# Reading a Minibinder Interface, Mutation by Mutation

The surface covered here is mostly loops, with one strand along its edge. It mixes nonpolar patches with acidic and basic side chains and exposed backbone. It belongs to the target, a Ricin B lectin domain-containing protein from Actinoplanes, and the binder is a 63-residue minibinder. Structures and binding changes alike are a model's predictions; nobody has observed them in an experiment.

Target sequence: MFSGKRQVYLLPRNSEATFALDKAGRMTLSEDFGDRALFVLTPVRDDKFWIRTAKVRSGGEALCVTVKGKSVVTAGCDTTTESQLFRFRRTGESNGKPTYTIRTGKDIYLVQDPDGKLGNTGTGVAAVQIGEGTPDIDTPFVLPDRGKATLPALD

Starting binder: QPPVPFDSFSKKEQRELLMQGYSNPDKPEDQEAYHGLAAMSLAERDRKVKAGREAERAEAAAQ

Co-folded model of the target and the binder:
Amino acid sequence: MFSGKRQVYLLPRNSEATFALDKAGRMTLSEDFGDRALFVLTPVRDDKFWIRTAKVRSGGEALCVTVKGKSVVTAGCDTTTESQLFRFRRTGESNGKPTYTIRTGKDIYLVQDPDGKLGNTGTGVAAVQIGEGTPDIDTPFVLPDRGKATLPALD
Amino acid sequence: QPPVPFDSFSKKEQRELLMQGYSNPDKPEDQEAYHGLAAMSLAERDRKVKAGREAERAEAAAQ
């Protein structure tokens, strides 16, 4: 799934909803396992990945998931934009499948936020700084593999 | 035997398949799971979905 050749959902554990883009390109929570929920985890450098849109396009191009303040949005992919580069750290298992946290920078985590209490973004999703000893606001994700990506690989 | 489309299942059934790791319609073992679920009555599917959610909650509480 970390090859840039597979499309996945970003599905929070213990959530009925998956991460999916709305029509404005913001990350939101959705119970629709459709095209707006499909992403490609593309290695860029070191242990960092783009989260590219597998199906959604702007001007014929895939977009990158991007942290902007506490909001999780999309923008044109740029290898030099640190807020588009994510680390996936294994945290455990769900039904024998690995779970991961998704982090950018030192300590900014993608989290489900259905009540808006963490980020007040209006989307049910937030990027939040999580210090040591606050794991109950972490969002562990399963990453269900939905098959081959249609995006060109970077190399 | 023709493949069963993932999209033919309800949203709750789709989520249960994904959480059990049967997310790839191109894998023979995932297609076997799709055929198995499709052969169940609606009542059997509902029980399976409910049992899966309970197991998931119990696993999370143990971690």

The binder's helix 1 lies over target L11, F33 and E31, its helix 3 runs past target N14, E16 and S94, and the loop after helix 1 meets target P144, D145 and R146. Each mutant below is compared with the current lead, which at first is the starting binder.

## R15M/S23A

In helix 1, binder R15 hydrogen-bonds to the backbone of target S15 and packs on target E16 and F33. In the loop, S23 packs on P144, its side chain bonds to the backbone of D145, and its own backbone bonds to R146. Is the R15M/S23A mutant predicted to bind less well than the current lead?

Result: Yes, much weaker binding is predicted, and the lead stays. The model finds no reliable pose, so there are no new contacts to read. Both mutations remove polar groups, a likely but shared cause.

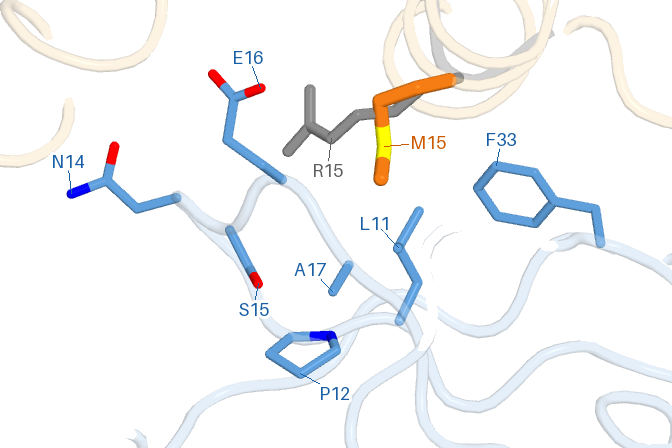
R15M near target S15, E16 and F33, with the old side chain gray, the new one orange and the target blue. Here and below, any dashes link polar atoms that lie close in one sampled model; the discussion ignores those that don't recur across predictions.

## R15I/E56L

R15 is mutated again, this time with E56 in helix 3, whose side chain bonds to the backbone of target N14. Is this mutant predicted to bind weaker than the current lead, or stronger?

Result: Weaker, most likely, and by a wide predicted margin; the lead is kept. Again the predicted pose is unreliable. Isoleucine and leucine side chains cannot hydrogen-bond, which probably hurts beside exposed backbone.

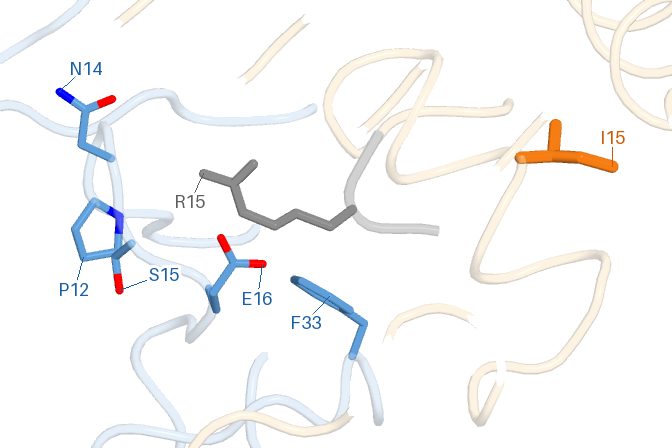
R15I, laid onto the earlier design's pose, near target S15, E16 and F33.

## P25M/R53I/R57Y

Loop residue P25 only grazes target R146. In helix 3, R53 packs on target E16 and forms a salt bridge with it, while R57 has no steady contact. Evaluate how the triple mutation affects the binder.

Result: It probably underperforms the current lead badly, so the lead stands. No dependable pose emerges. Losing R53's positive charge opposite E16 is a plausible contributor, though the three mutations are not separated.

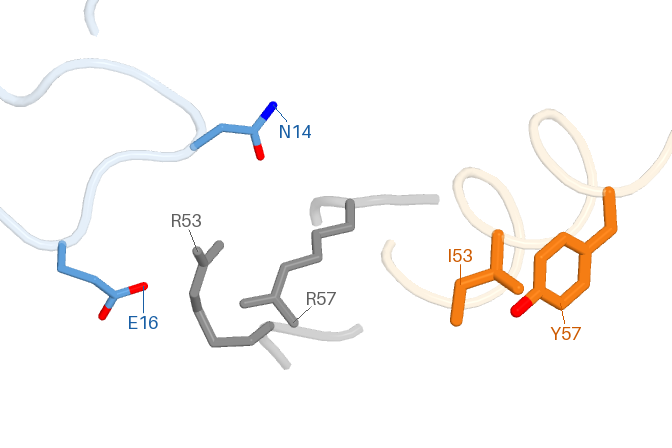
R53I and R57Y, laid onto the earlier design's pose, near target N14 and E16.

## R57K/A60P

R57 still has no steady contact, and A60, further along helix 3, lightly touches target R13 and N14. What verdict would you give R57K/A60P?

Result: Neutral; predicted binding is about flat, and the lead is not replaced. K57 also finds no steady partner, and P60 brushes only R13. Elsewhere L18 gains packing on L11 while Q63 loses its hydrogen bond to R13. Both mutations probably sit where the target asks for little.

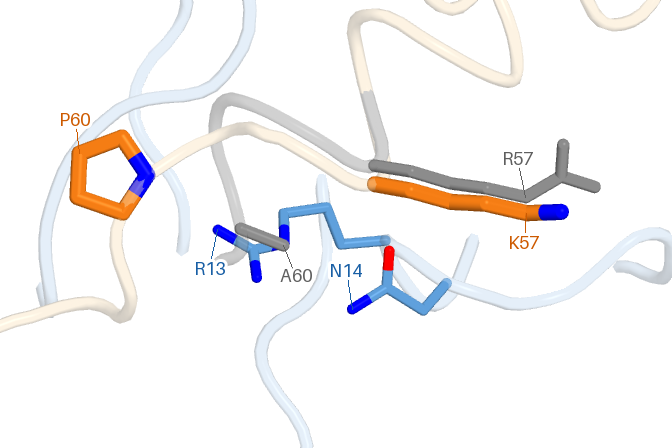
A60P and R57K near target R13 and N14.

## K11I/S23A

K11 in helix 1 packs on target E31. S23 makes the loop contacts described earlier. Will this pair let the binder engage the target more strongly?

Result: No, far less strongly, by prediction; the lead remains. I11 packs on E31 and F33. A23 still packs on P144 and D145 and keeps its backbone bond to R146, but the side-chain bond to D145 is gone. That lost bond, and the lost positive charge beside E31, may both contribute.

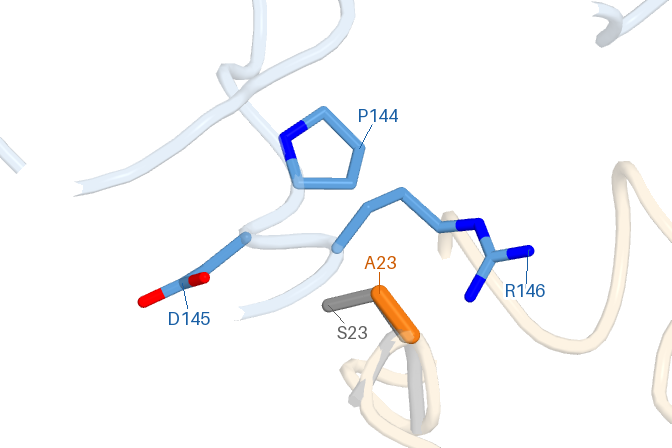
S23A near target P144, D145 and R146.

## M19N/N24Y

M19 in helix 1 packs on target L11 and V142. N24, in the loop, lightly touches R6, D145, R146 and G147. Is weaker binding predicted for M19N/N24Y?

Result: Yes, much weaker binding is predicted, and the lead holds. The model offers no trustworthy pose. Asparagine has less nonpolar surface than methionine to lay against L11 and V142, which may matter; N24Y's share is unknown.

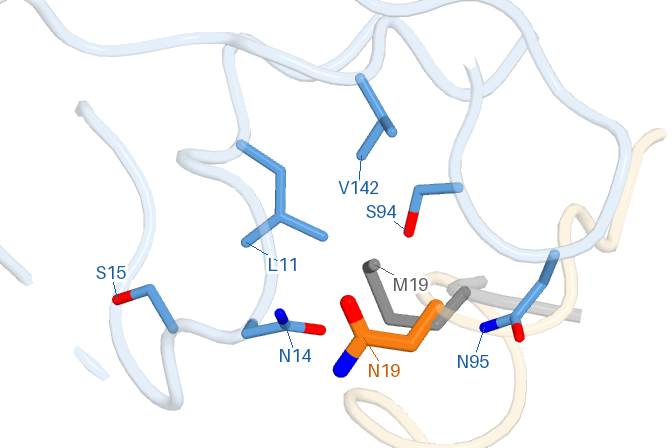
M19N near target L11, N95 and V142.

## F6Y/E59D

F6, in the first loop, packs on target R146. E59 in helix 3 packs on S94 and bonds through its side chain to the backbone of N95. Is the F6Y/E59D mutant predicted to be weaker than the current lead, or stronger?

Result: Much weaker, most likely, so nothing is carried forward. No firm pose is predicted. Aspartate keeps the charge of glutamate but is shorter, so it may reach N95 less well.

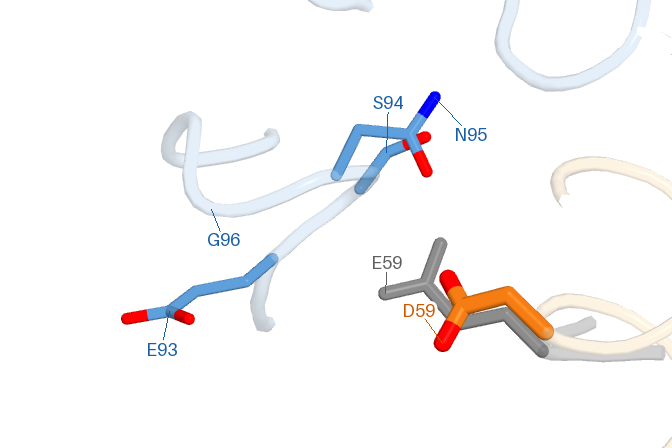
E59D near target S94 and N95.

## Q20N/N24D/A60E

Q20 in helix 1 lightly touches target N95 and K97. N24 and A60 also make only light contacts. Evaluate the triple mutant against the current lead.

Result: It probably matches the lead, which therefore stays. N20 bonds to N95, E60 bonds to and packs on N14, and R53 gains a bond to N14. D24 forms a salt bridge with R6 but sits near the like charge of D145, a possible offset.

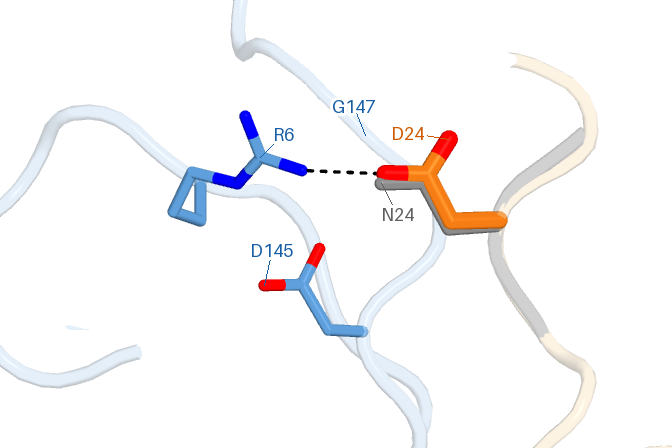
N24D near target R6, D145 and G147.

## R57Y/Q63E

R57 has no steady contact, and Q63, at the binder's end, hydrogen-bonds to target R13. What verdict would you give R57Y/Q63E?

Result: Unfavourable; predicted binding goes down, and the lead is unchanged. Yet Y57 now packs on N14, and E63 forms a salt bridge with R13. These contacts look richer, so they do not explain the loss.

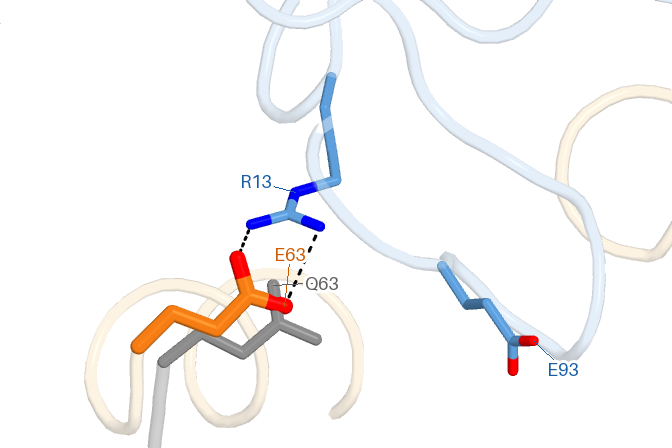
Q63E near target R13 and E93.

## N24E/E59D

N24 lightly touches the loop around target D145, and E59 holds S94 and N95. Will N24E/E59D let the binder engage the target more strongly?

Result: No, far less strongly, according to the model, and the lead stays. No pose is reliable enough to read. E24 may suffer from the negative charge of D145, and D59 from its shorter reach; the pair cannot be untangled.

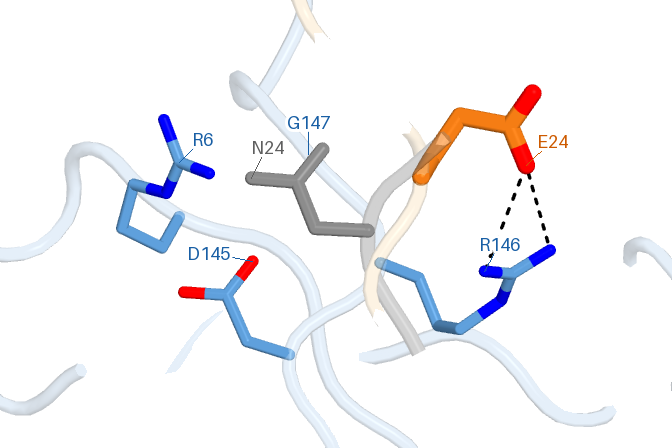
N24E near target R6, D145, R146 and G147.

## F6E/S23Y

F6 packs on R146, and S23 keeps its close contacts with P144, D145 and R146. Is the F6E/S23Y mutant expected to bind less well than the current lead?

Result: Yes, the model predicts much weaker binding; the lead survives. The pose is not dependable. Tyrosine is far bulkier than serine and may crowd this spot, while F6E gives up an aromatic ring.

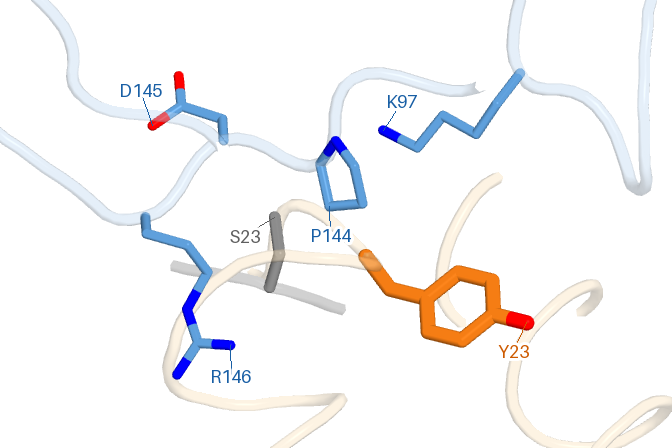
S23Y near target K97, P144, D145 and R146.

## D30Y/Y34L

Both residues lie in helix 2. D30 has no steady contact, and Y34 just grazes target R146. Is this mutant predicted to bind weaker than the current lead, or stronger?

Result: Stronger, most likely, and it becomes the current lead. Y30 hydrogen-bonds to R146, while L34 has no steady contact. Nearby, N24 bonds to R6, P25 packs on R146, and D26 forms a salt bridge with R6; Q63 loses its bond to R13. Tyrosine's polar hydroxyl plausibly suits R146 better than an aspartate that was not engaging it.

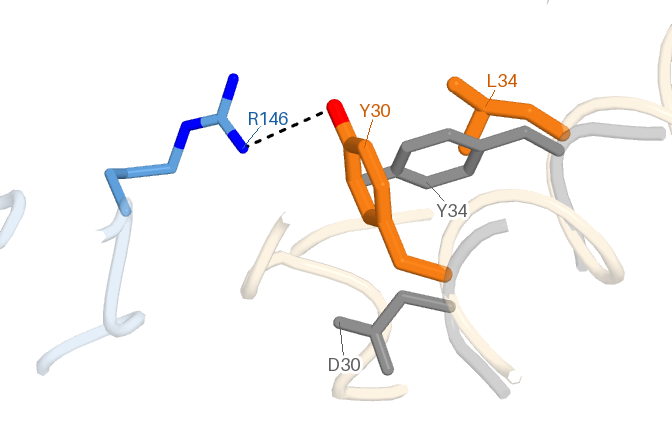
D30Y and Y34L near target R146.

## Q14I/Q20Y

In helix 1, Q14 packs on target F33, and Q20 lightly touches N95 and K97. Evaluate how Q14I/Q20Y affects the new lead.

Result: It probably underperforms by a large margin, so D30Y/Y34L remains the lead. No confident placement is predicted. Isoleucine beside F33 is not an obvious mismatch, and the contacts leave the drop unexplained.

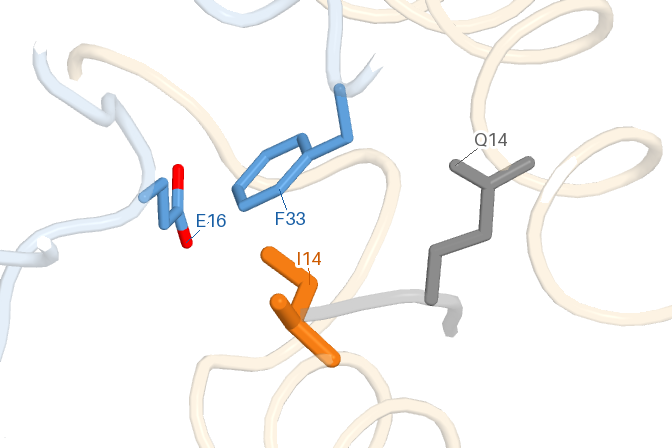
Q14I near target E16 and F33.

## E16F/G36A

The binder's own E16, in helix 1, and G36, in helix 2, have no steady target contact. What verdict would you give this pair?

Result: Favourable; predicted binding goes up, and the mutant becomes the current lead. F16 and A36 still touch nothing steadily. Instead, Q20 bonds to N95, E59 forms a salt bridge with R13, and A60 packs on R13. The benefit is probably indirect, perhaps because alanine favors a helix more than glycine does.

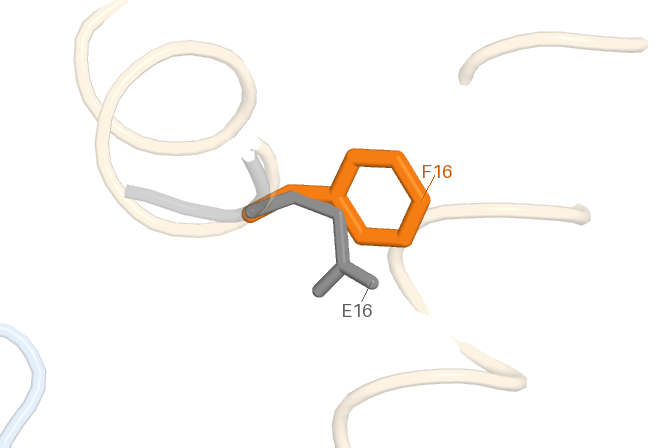
E16F, with no target residue close enough to be drawn.

## R15F/L18I

R15 still bonds to the backbone of S15 and packs on target E16 and F33. L18, also in helix 1, packs on Y9, F33 and P144. Will R15F/L18I strengthen the engagement?

Result: No, the model expects far weaker engagement, and the lead stays. F15 packs on L11, S15, E16 and F33, and I18 keeps L18's contacts. K11 reaches D32, M19's backbone bonds to K97, and E56 bonds to N95, but M19 loses L11 and V142, and Q20 loses N95. Phenylalanine packs well yet has neither arginine's charge nor its hydrogen bonds, a likely cost.

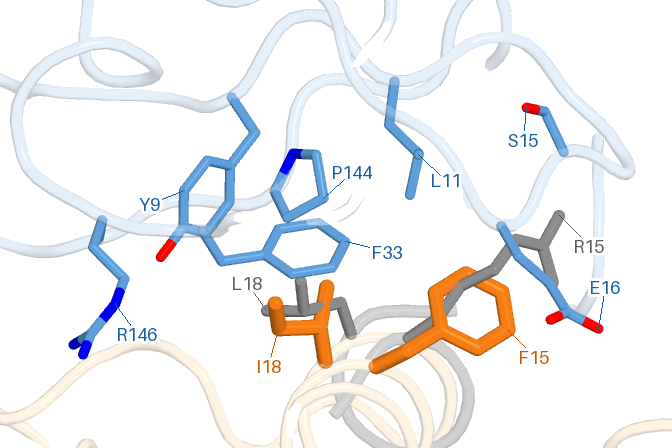
R15F and L18I near target Y9, L11, S15, E16 and F33.

## F6Q/R15K/E59R

In this lead F6 only grazes F33 and R146. R15 keeps its contacts, and E59 pairs with R13, packs on S94 and bonds to the backbone of N95. Is the triple mutant predicted to show weaker binding than the lead?

Result: Yes, much weaker binding is predicted, with the lead unchanged. Q6 bonds to R146, and K15 packs on L11 and F33 while keeping its bond to S15's backbone. R59 bonds to N95 but sits near R13, where like charges probably repel. E56 picks up R13 and S94, M19's backbone bonds to N95, and Q20 loses N95.

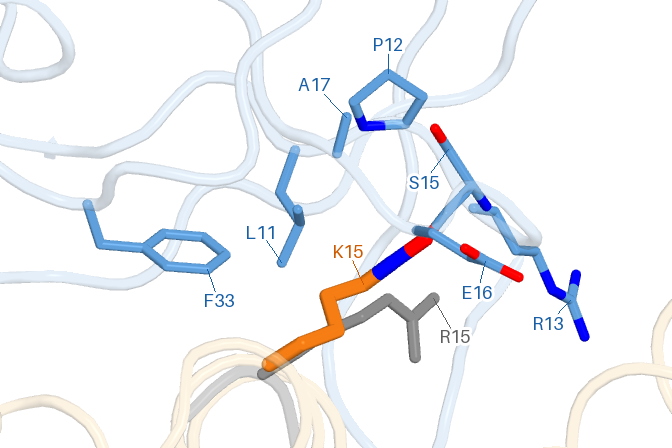
R15K near target L11, S15, E16 and F33.

## M19W/Q20L/Q63S

M19 packs on L11 and V142, Q20 bonds to N95, and Q63 bonds to R13 and to the backbone of E93. Is this mutant predicted to be weaker than the lead, or stronger?

Result: Stronger, most likely, and it becomes the current lead. W19 packs on N95, and its backbone bonds to N95 and K97. L20 barely meets N95, and S63 keeps R13. E56 bonds to N14's backbone and packs on N14, and E59 bonds to S94, while L18 loses P144 and A60 loses R13. Tryptophan's large aromatic surface may help, but the three mutations share the credit.

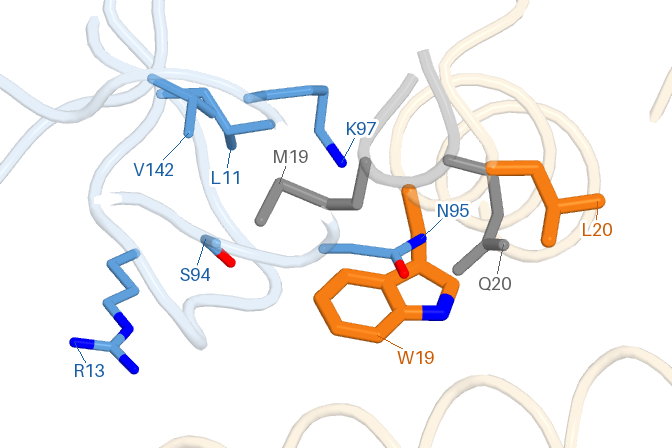
M19W and Q20L near target L11, N95, K97 and V142.

## L18W/D26L/R57V

L18 packs on Y9 and F33, loop residue D26 forms a salt bridge with R6, and R57 now forms one with target E16. Evaluate this triple mutant.

Result: It probably falls far short of the current lead, which stays. No reliable pose is found. Two of the mutations erase charges that face opposite charges, a likely part of the loss.

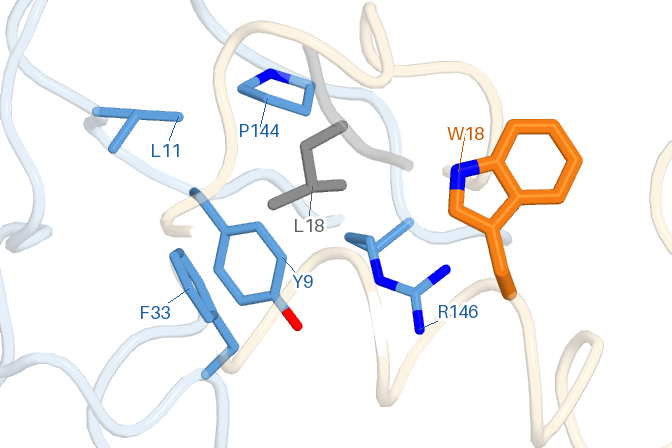
L18W, laid onto the earlier design's pose, near target Y9, L11, F33 and P144.

## R15E/L18I

R15 now packs on L11 and F33 and bonds to S15's backbone, while L18 packs on Y9 and F33. What verdict would you give R15E/L18I?

Result: Unfavourable; predicted binding drops sharply, and the lead is kept. The mutant has no trustworthy pose. Glutamate brings negative charge toward target E16 and E31, a probable clash of like charges.

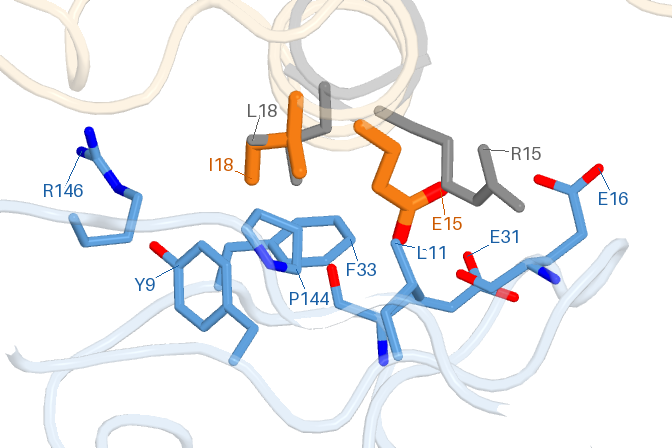
R15E and L18I, laid onto the earlier design's pose, near target Y9, E16, E31 and F33.

## The best design

The M19W/Q20L/Q63S mutant, which also carries D30Y/Y34L and E16F/G36A, is the overall best. Its binding is predicted to be far stronger than the starting binder's.

Final binder: QPPVPFDSFSKKEQRFLLWLGYSNPDKPEYQEALHALAAMSLAERDRKVKAGREAERAEAAAS

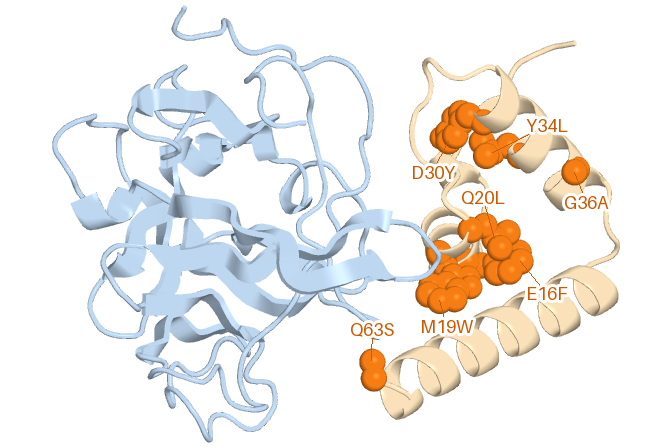
The whole final complex, target pale blue and binder pale orange, with side chains that differ from the start as orange spheres.

## What this target wants from a binder

The predictions favor arginine at binder position 15, beside target S15, E16 and F33. Methionine, isoleucine, phenylalanine, lysine and glutamate all appear in mutants predicted to be much weaker, though always with other mutations. The predictions also favor a basic residue at 53 to face target E16, and leucine at 18 over Y9 and F33.

Near the basic residues R6 and R146, the final design uses D26 and Y30, with F6 packing on R146. Position 23 seems to want a small side chain with a hydroxyl: both alanine and tyrosine appear only in mutants with much poorer predictions. Glutamate looks best kept at 59, since aspartate and arginine fare badly there in combination, and E56 is worth keeping for N14. At 19, a broad nonpolar side chain, methionine or tryptophan, looks safer than asparagine.

Positions 57 and 60 look more forgiving, since R57K/A60P is predicted neutral, but that does not extend to every side chain at 57. The main things to avoid are stripping charge from positions that face an opposite charge, placing like charges together, and trading a hydrogen-bonding side chain for a greasy one beside exposed backbone. Because mutations came in groups, these remain leanings, not proofs.